Reshaping a nanobody against nucleoside 2-deoxyribosyltransferase

The surface this nanobody covers is a mostly helical patch, with a neighboring strand and loops, on nucleoside 2-deoxyribosyltransferase from Atopobiaceae. All structures and binding outcomes here come from computation, and none has been measured.

Target sequence: MSETKPEDVFRGEQCFISGPVTGVENRNKPAFDAVKKWLLYEGAEVAYNPTEDINPDISWEEAMRTCIRVLAEYPFSVLVCLPGSLESSGSTLEQSIAEALDMKIVYLDQSAVDKLKAEVGV

Starting nanobody: DVQLVESGGGLVQAGGSLGLSCAASGTLSDIGLVGWYRQAPGKQREMVATSIFGGFTAYADSAKGRFTISRDNAKNTVYLQMNSLKPEDTAVYYCNYLDLEKPGDGGLYWGQGTQVTVSS

Folding the sequences together gives this model.
């Protein structure tokens, strides 16, 4: 994991973690949690994990409204996309907003996320 | 139900230009989101350009100043004009469309992709 990119990609950055939730086992929470821990370890100032804020009982529309509000109100600098983001309507919307906000977009592959999940035990 | 078909890909020399088109089989919503993505060999697909709310456009750093996204809602077509092409722009280019009026993932549509090859 530590071999793939310079450590300062995330150092001091404010990261929003984006990825599929609907239809994924455990709402993909193990992946979101692992990536949050990793980003903070890499020096990110903030690593926002939407699965911590969003009640699984609310509608897709309500969840998206929350994510859009958070993404717009806080000065995020990096969108970190989990595997499956390209098949997720929520993540696709967040990617378009991130580009409009001049954020950097980073795409993680499945093997990287699997290693992170194993390392942090989530 | 929307189908997207990209066209305009091909072989071009470095420094050249190429215009891509993405024709939609149905009406694109004025508030819908459109994007162009690319996938180079051995890499993951990444966004290069997006158009939001029928007017706001934004670009990845690798595309700024060289690529222009536009859309013609009367023709249900999305365009990507690529100028000053470099060998590192070689990729399969995909368009997508997100219909914000459909709940969940059912409003997300992808095209089949068109190959762009930039020779040095």
């Amino acid at each position: 994991m530590s071999e793939t990119k310079p450590e300062d990609v995330f150092r001091g950055e404010q990261c929003f973690i984006s990825g599929p939730v609907t239809g994924v086992e455990n709402r993909n929470k193990p992946a979101f949690d692992a990536v949050k821990k990793w980003l903070l370890y890499e020096g990110a100032e903030v690593a926002y994990n939407p699965t911590e804020d969003i009640n699984p009982d609310i509608s897709w529309e309500e969840a998206m409204r929350t994510c859009i509000r958070v993404l717009a109100e806080y000065p995020f600098s990096v969108l970190v996309c989990l595997p499956g983001s390209l098949e997720s309507s929520g993540s696709t919307l967040e990617q378009s907003i991130a580009e409009a906000l001049d954020m950097k977009i980073v795409y993680l592959d499945q093997s990287a996320v699997d290693k992170l999940k194993a390392e942090v035990g989530v | 139900d929307v189908q997207l078909v990209e066209s305009g890909g091909g072989l071009v020399q470095a420094g050249g230009s190429l215009g891509l088109s993405c024709a939609a089989s149905g009406t694109l919503s004025d508030i819908g989101l459109v994007g162009w993505y690319r996938q180079a060999p051995g890499k993951q697909r990444e966004m290069v350009a997006t158009s939001i709310f029928g007017g706001f456009t934004a670009y990845a750093d690798s595309a700024k100043g060289r690529f222009t996204i536009s859309r013609d809602n009367a023709k249900n077509t999305v365009y990507l004009q690529m100028n000053s092409l470099k060998p590192e722009d070689t990729a399969v280019y995909y368009c997508n469309y997100l219909d914000l009026e459909k709940p969940g993932d059912g409003g997300l549509y992808w095209g089949q992709g068109t190959q762009v090859t930039v020779s040095s």

Numbering runs sequentially along each chain, without an antibody scheme. The patch stretches from target L86 to A100 and takes in target D102, Y107 and D109. The nanobody's framework covers much of it, while CDR1 reaches target L93, CDR2 lies over target S96, E99 and A100, and CDR3 meets target E87, S89, T92 and L93.

Each mutant is built from the best design so far, called the working design, and compared with it. Substitutions are always in the nanobody, and target residues are marked as such.

1. Is the predicted effect of I52→V, G106→T and L108→S on affinity positive, negative or null? I52 in CDR2 rests on target S96, while in CDR3, G106 grazes target S89 and L108 lies against target E87 and T92. The effect is negative, and the working design stays. The mutant cannot be placed reliably. Shortening two hydrophobic side chains may cost buried surface, but no substitution is tested alone.

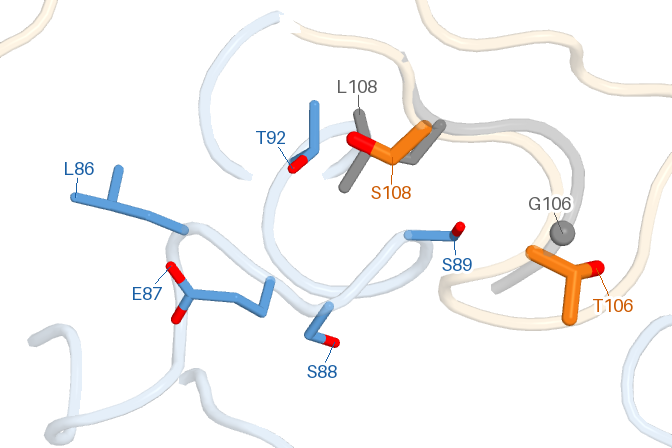
L108→S and G106→T overlaid on the earlier pose near target E87, S89 and T92, with old side chains gray, new ones orange and target residues blue. Only one of the repeated predictions is pictured each time, with dashes for its possible hydrogen bonds; the discussion ignores those that don't recur across predictions.

2. Is L33→V, which shortens a CDR1 side chain touching target L93, bad news for binding? No, predicted binding rises, and this mutant becomes the working design. V33 only brushes target L93 and S96. Lighter contact does not itself explain a gain, though a compact hydrophobic residue may let the surrounding loops settle more easily.

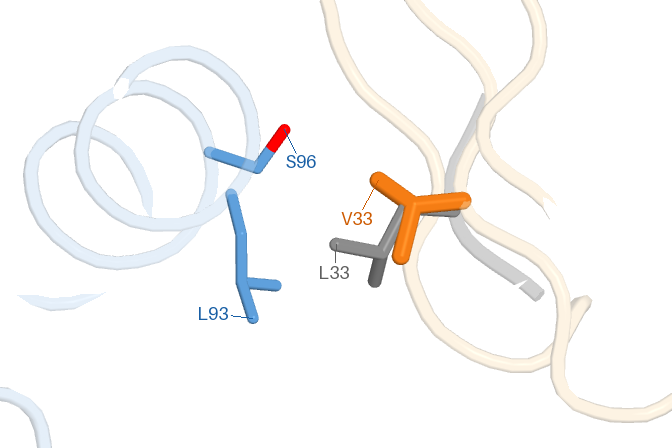
L33→V beside target L93 and S96.

3. How does a mutant with V34→T in CDR1 and F56→I in CDR2 fare, given that neither old residue has a lasting contact with the target? It fares better in the prediction, and both substitutions are carried forward. The new residues also stay clear of the target, so contacts explain nothing here, and the credit cannot be divided.

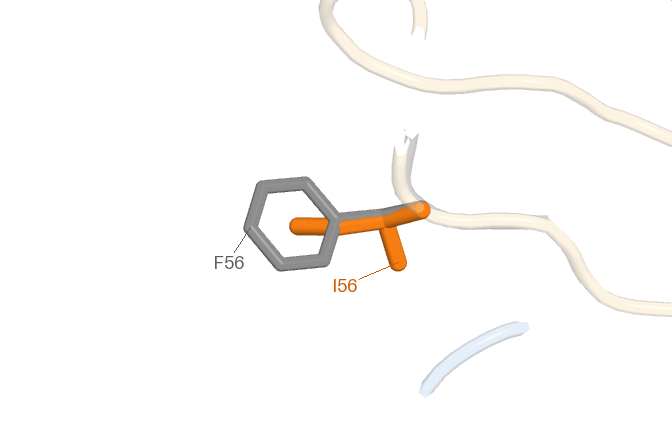
F56→I, with no target residue near enough to draw.

4. What effect do T50→Q and I52→T have on predicted affinity? Both CDR2 residues sit against target S96, and T50 also hydrogen-bonds to it. The effect is strongly negative, and the pair is dropped. No dependable pose emerges. Glutamine may be too long to reproduce threonine's close hydrogen bond, and threonine at 52 offers less nonpolar surface than isoleucine.

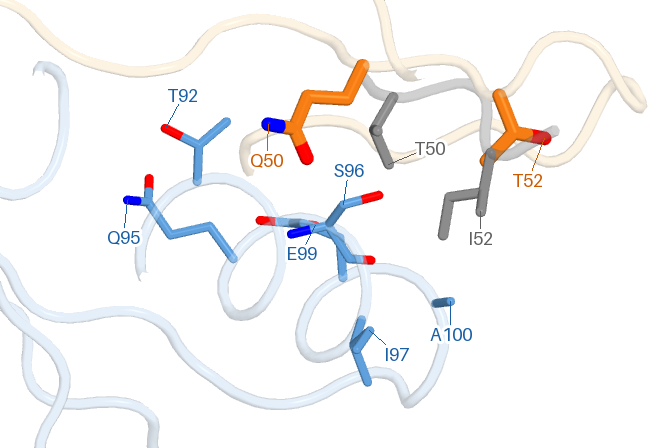
T50→Q and I52→T near target T92, Q95, S96, E99 and A100.

5. Do I52→K, Y59→A and L108→I spell trouble? I52 covers target S96, Y59 in CDR2 skims target E99, and L108 nestles against target E87, S88 and T92. Yes, predicted binding suffers badly, and the working design is unchanged. The pose is too uncertain to read. Burying a charge at 52 could be costly, as could losing the tyrosine ring or moving the branch point at 108.

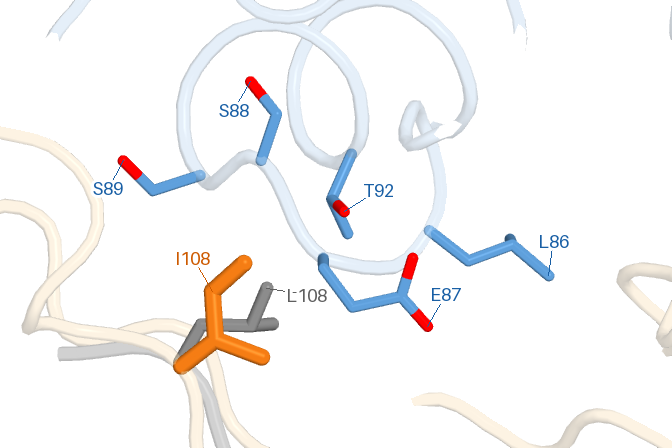
L108→I beside target L86, E87, S88, S89 and T92.

6. With those same residues still against target S96, E99 and the E87–T92 stretch, how does the combination I52→Y, Y59→P and L108→P compare? It is predicted to fare far worse and is set aside. Y52 meets target A100 instead of S96, P59 still skims target E99, and P108 keeps leucine's partners and adds target S89. L98 gains contact with target T92 and P103 with target W60, but G104 and D105 lose their hydrogen bonds to target S89. The prolines may distort the backbone in ways that extra contact cannot repay.

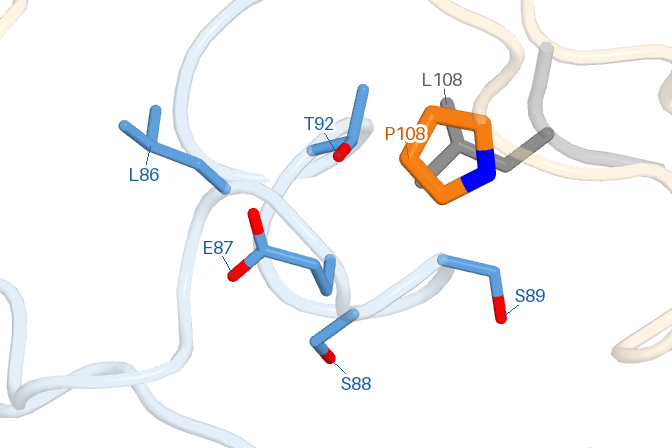
L108→P beside target L86, E87, S88, S89 and T92.

7. In CDR3, the backbone of G104 hydrogen-bonds to target S89, so is the effect of G104→F positive, negative or null? It is negative for predicted affinity, and glycine stays. F104 reaches target T22, and framework Q44 gains a hydrogen bond to the backbone of target Y107, but the bond from 104 to target S89 disappears. The loop probably needs a backbone shape that comes most easily to glycine.

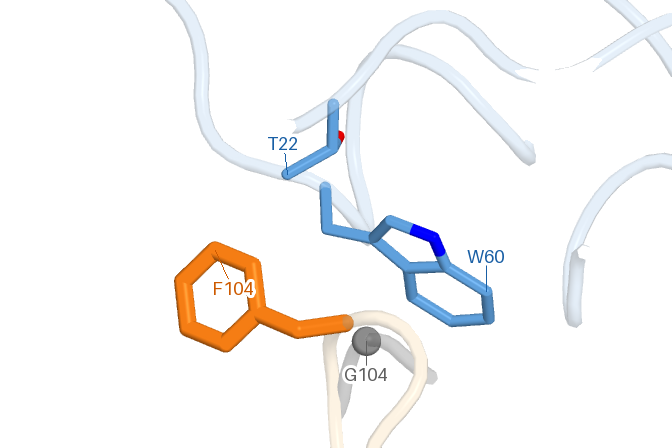
G104→F near target T22 and W60.

8. Is it bad news to combine G32→S in CDR1 with E101→N and K102→I in CDR3, where none of the old residues stays in touch with the target? No, binding is predicted to improve, and all three join the working design. The new residues make no lasting contact either, but Q44 hydrogen-bonds to the backbone of target Y107 and L98 meets target T92. The benefit may come indirectly through loop shape, and its source is not isolated.

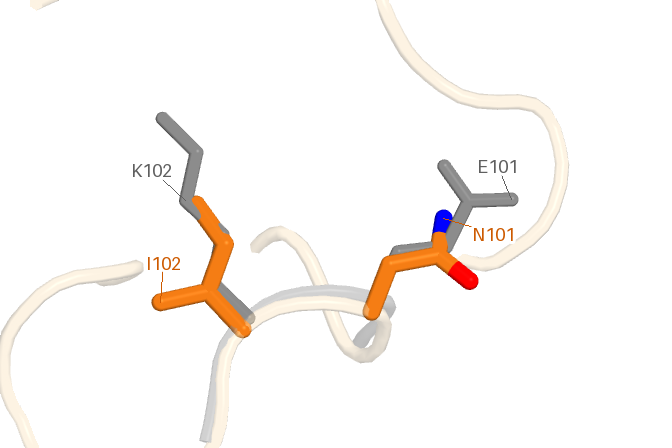
K102→I and E101→N, with no target residue close enough to show.

9. How does the CDR3 pair L100→I and L108→N fare, when L100 leans on target L93 and L108 on target E87, S88 and T92? It fares far worse in the model and is not kept. I100 still touches target L93. N108 hydrogen-bonds to the backbone of target L86 and meets target S89, but gives up leucine's contacts, and L98 loses target T92. A polar bond seems a poor exchange for leucine's fit, although the substitution at 100 may contribute.

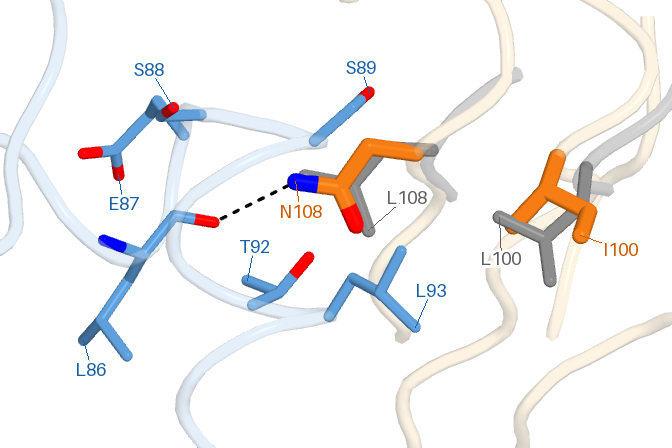
L108→N and L100→I near target L86, E87, S89, T92 and L93.

10. Which way do V33→T, L98→T and L100→F move predicted affinity? V33 brushes target L93 and S96, L98 in CDR3 covers target S89, T92 and L93, and L100 touches target L93. They move it down, so the working design stands. T33 behaves much like valine, F100 adds target W60, and D105 gains a further hydrogen bond to target S89. However, T98 only grazes target S89 and T92, and L108 trades target T92 for S89. Thinner hydrophobic cover over the helix is a plausible cause.

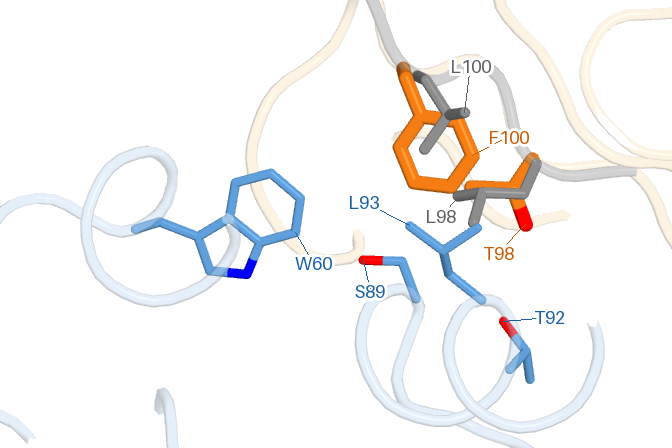
L98→T and L100→F near target W60, S89, T92 and L93.

11. Do S29→N, D30→H and V33→Y in CDR1 hurt binding? S29 and D30 make no regular contact, and V33 lightly touches target L93 and S96. Yes, predicted binding falls sharply, and all three are discarded. The model finds no convincing pose. A crowding tyrosine would fit the earlier preference for valine over leucine at 33, though the other substitutions cannot be cleared.

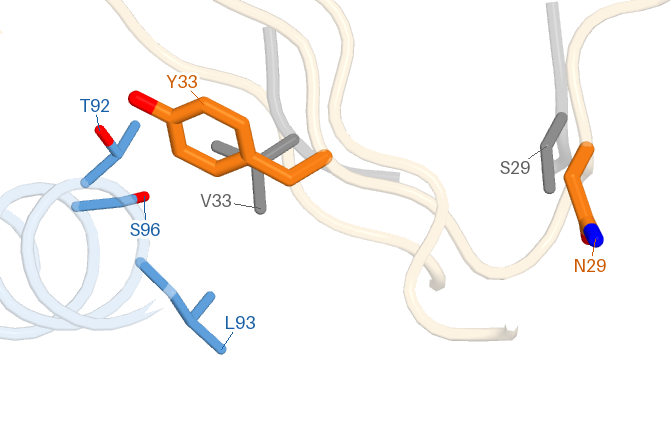
V33→Y and S29→N, shown with target T92, L93 and S96.

12. D105 in CDR3 hydrogen-bonds to the backbone of target S89, so how does D105→L compare with the working design? It is predicted to fare far worse and is not adopted. L105 makes only glancing contact with target T22 and S89, and the hydrogen bond is gone. Leucine's side chain cannot hydrogen-bond, and its bulk probably keeps the loop from finding a replacement.

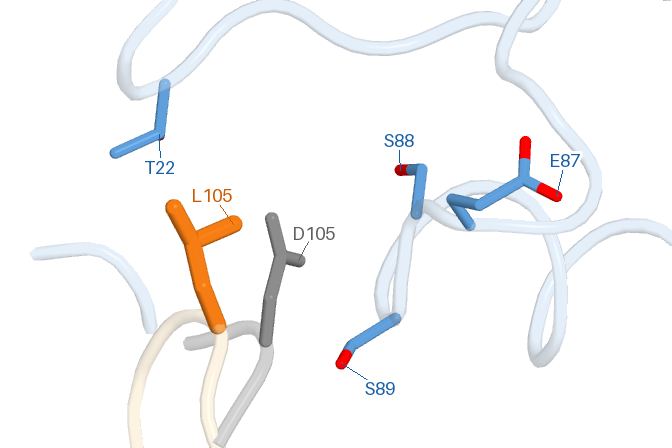
D105→L near target T22, E87, S88 and S89.

13. Is the predicted effect of G55→R and D105→G positive, negative or null? G55 in CDR2 has no lasting contact, while D105 bonds to the backbone of target S89. It is positive, and both enter the working design. R55 stays off the target, and G105 hydrogen-bonds to target S89 through its own backbone. G104 shifts its backbone bond from target S89 to target E61, while L98 loses target T92. Adjacent glycines may let the loop reach both sites, but R55 could share the credit.

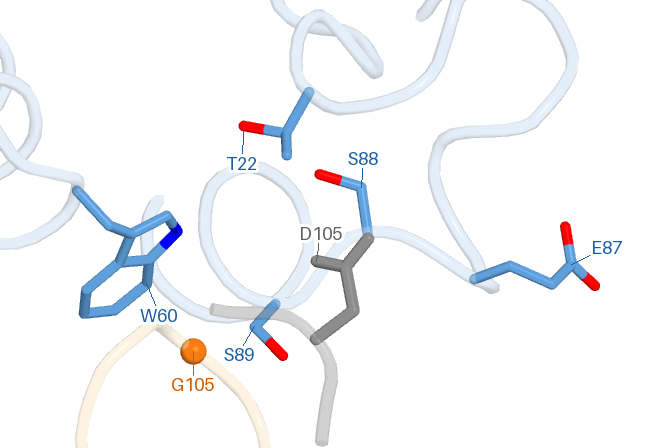
D105→G near target T22, W60, E87, S88 and S89.

14. Are G104→K and L108→D bad news, with the G104 backbone bonded to target E61 and L108 against target E87, S89 and T92? Yes, predicted binding suffers heavily, and neither is retained. No trustworthy pose results. Aspartate at 108 may be repelled by target E87, and lysine may deny the loop the freedom that glycine gives it.

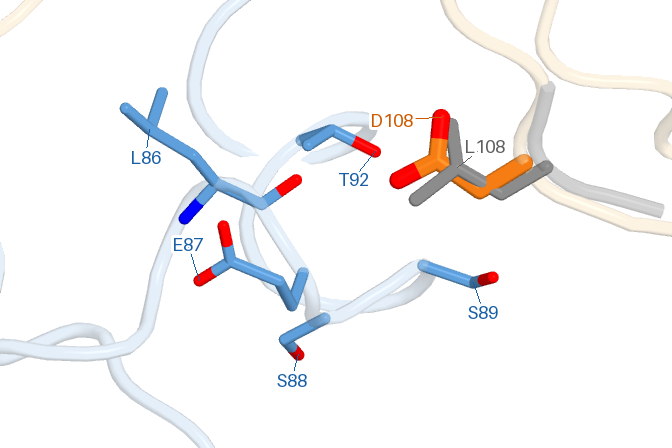
L108→D overlaid on the earlier pose, beside target L86, E87, S89 and T92.

15. How does a mutant with A58→V and G104→R fare, when A58 in CDR2 fits against target E99 and A100 and the G104 backbone bonds to target E61? It fares far worse in the prediction, leaving the working design as it is. Its placement is unreliable. Arginine could in principle pair with target E61, but losing glycine, crowding position 58, or both may outweigh that attraction.

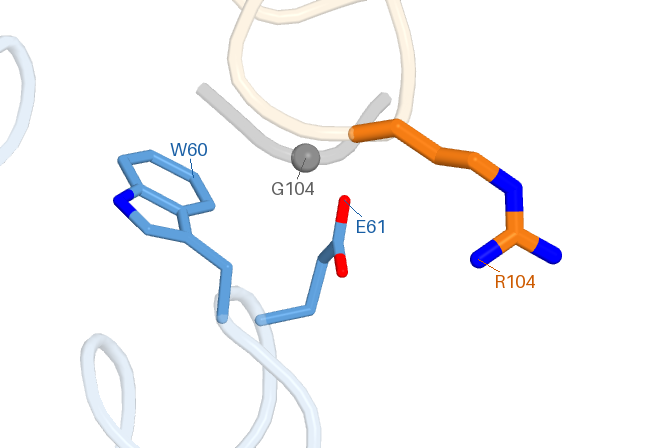
G104→R overlaid on the earlier pose, near target W60 and E61.

The best design overall is mutant 13, which carries G32→S, L33→V, V34→T, G55→R, F56→I, E101→N, K102→I and D105→G. It is predicted to bind far better than the starting nanobody, with a confidently modelled interface.

Final nanobody: DVQLVESGGGLVQAGGSLGLSCAASGTLSDISVTGWYRQAPGKQREMVATSIFGRITAYADSAKGRFTISRDNAKNTVYLQMNSLKPEDTAVYYCNYLDLNIPGGGGLYWGQGTQVTVSS

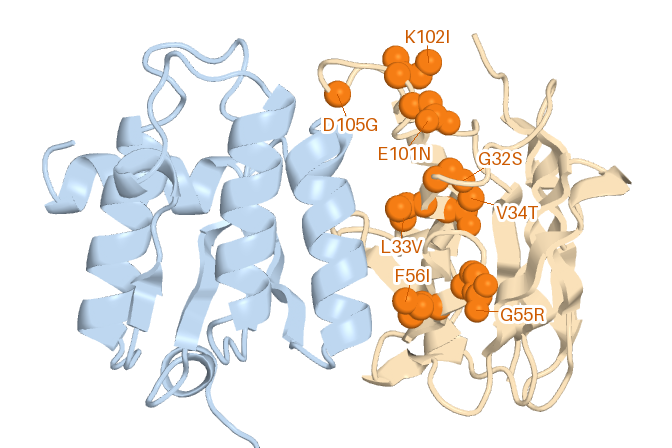
The whole final complex, with the target pale blue, the nanobody pale orange and side chains that differ from the start as orange spheres.

What does this target want from a binder? The predicted interface rests on a broad framework footing, which no mutant alters. Y37, R45 and W110 surround target L86, Y37 hydrogen-bonds to target Q95, and M47 spans target Q95, S96 and E99. Q44 and E46 meet target D109 and Y107, the A60 backbone bonds to target E99, and K64 forms a salt bridge with target D102, despite the like charge of nanobody D61 nearby.

In the loops, the predictions favor a compact valine at 33, glycine at 104, and a residue at 105 that can hydrogen-bond to target S89, as aspartate and glycine both do. They also favor keeping the short, hydrogen-bonding T50 and hydrophobic I52 over target S96, a small A58 against target E99 and A100, and leucines at 98 and 108 along target E87 to L93, although these positions change only alongside others. They weigh against bulk at 33, 104 and 105, against polar or charged replacements at 52, 98 and 108, and against gaining a new contact at the expense of the existing fit.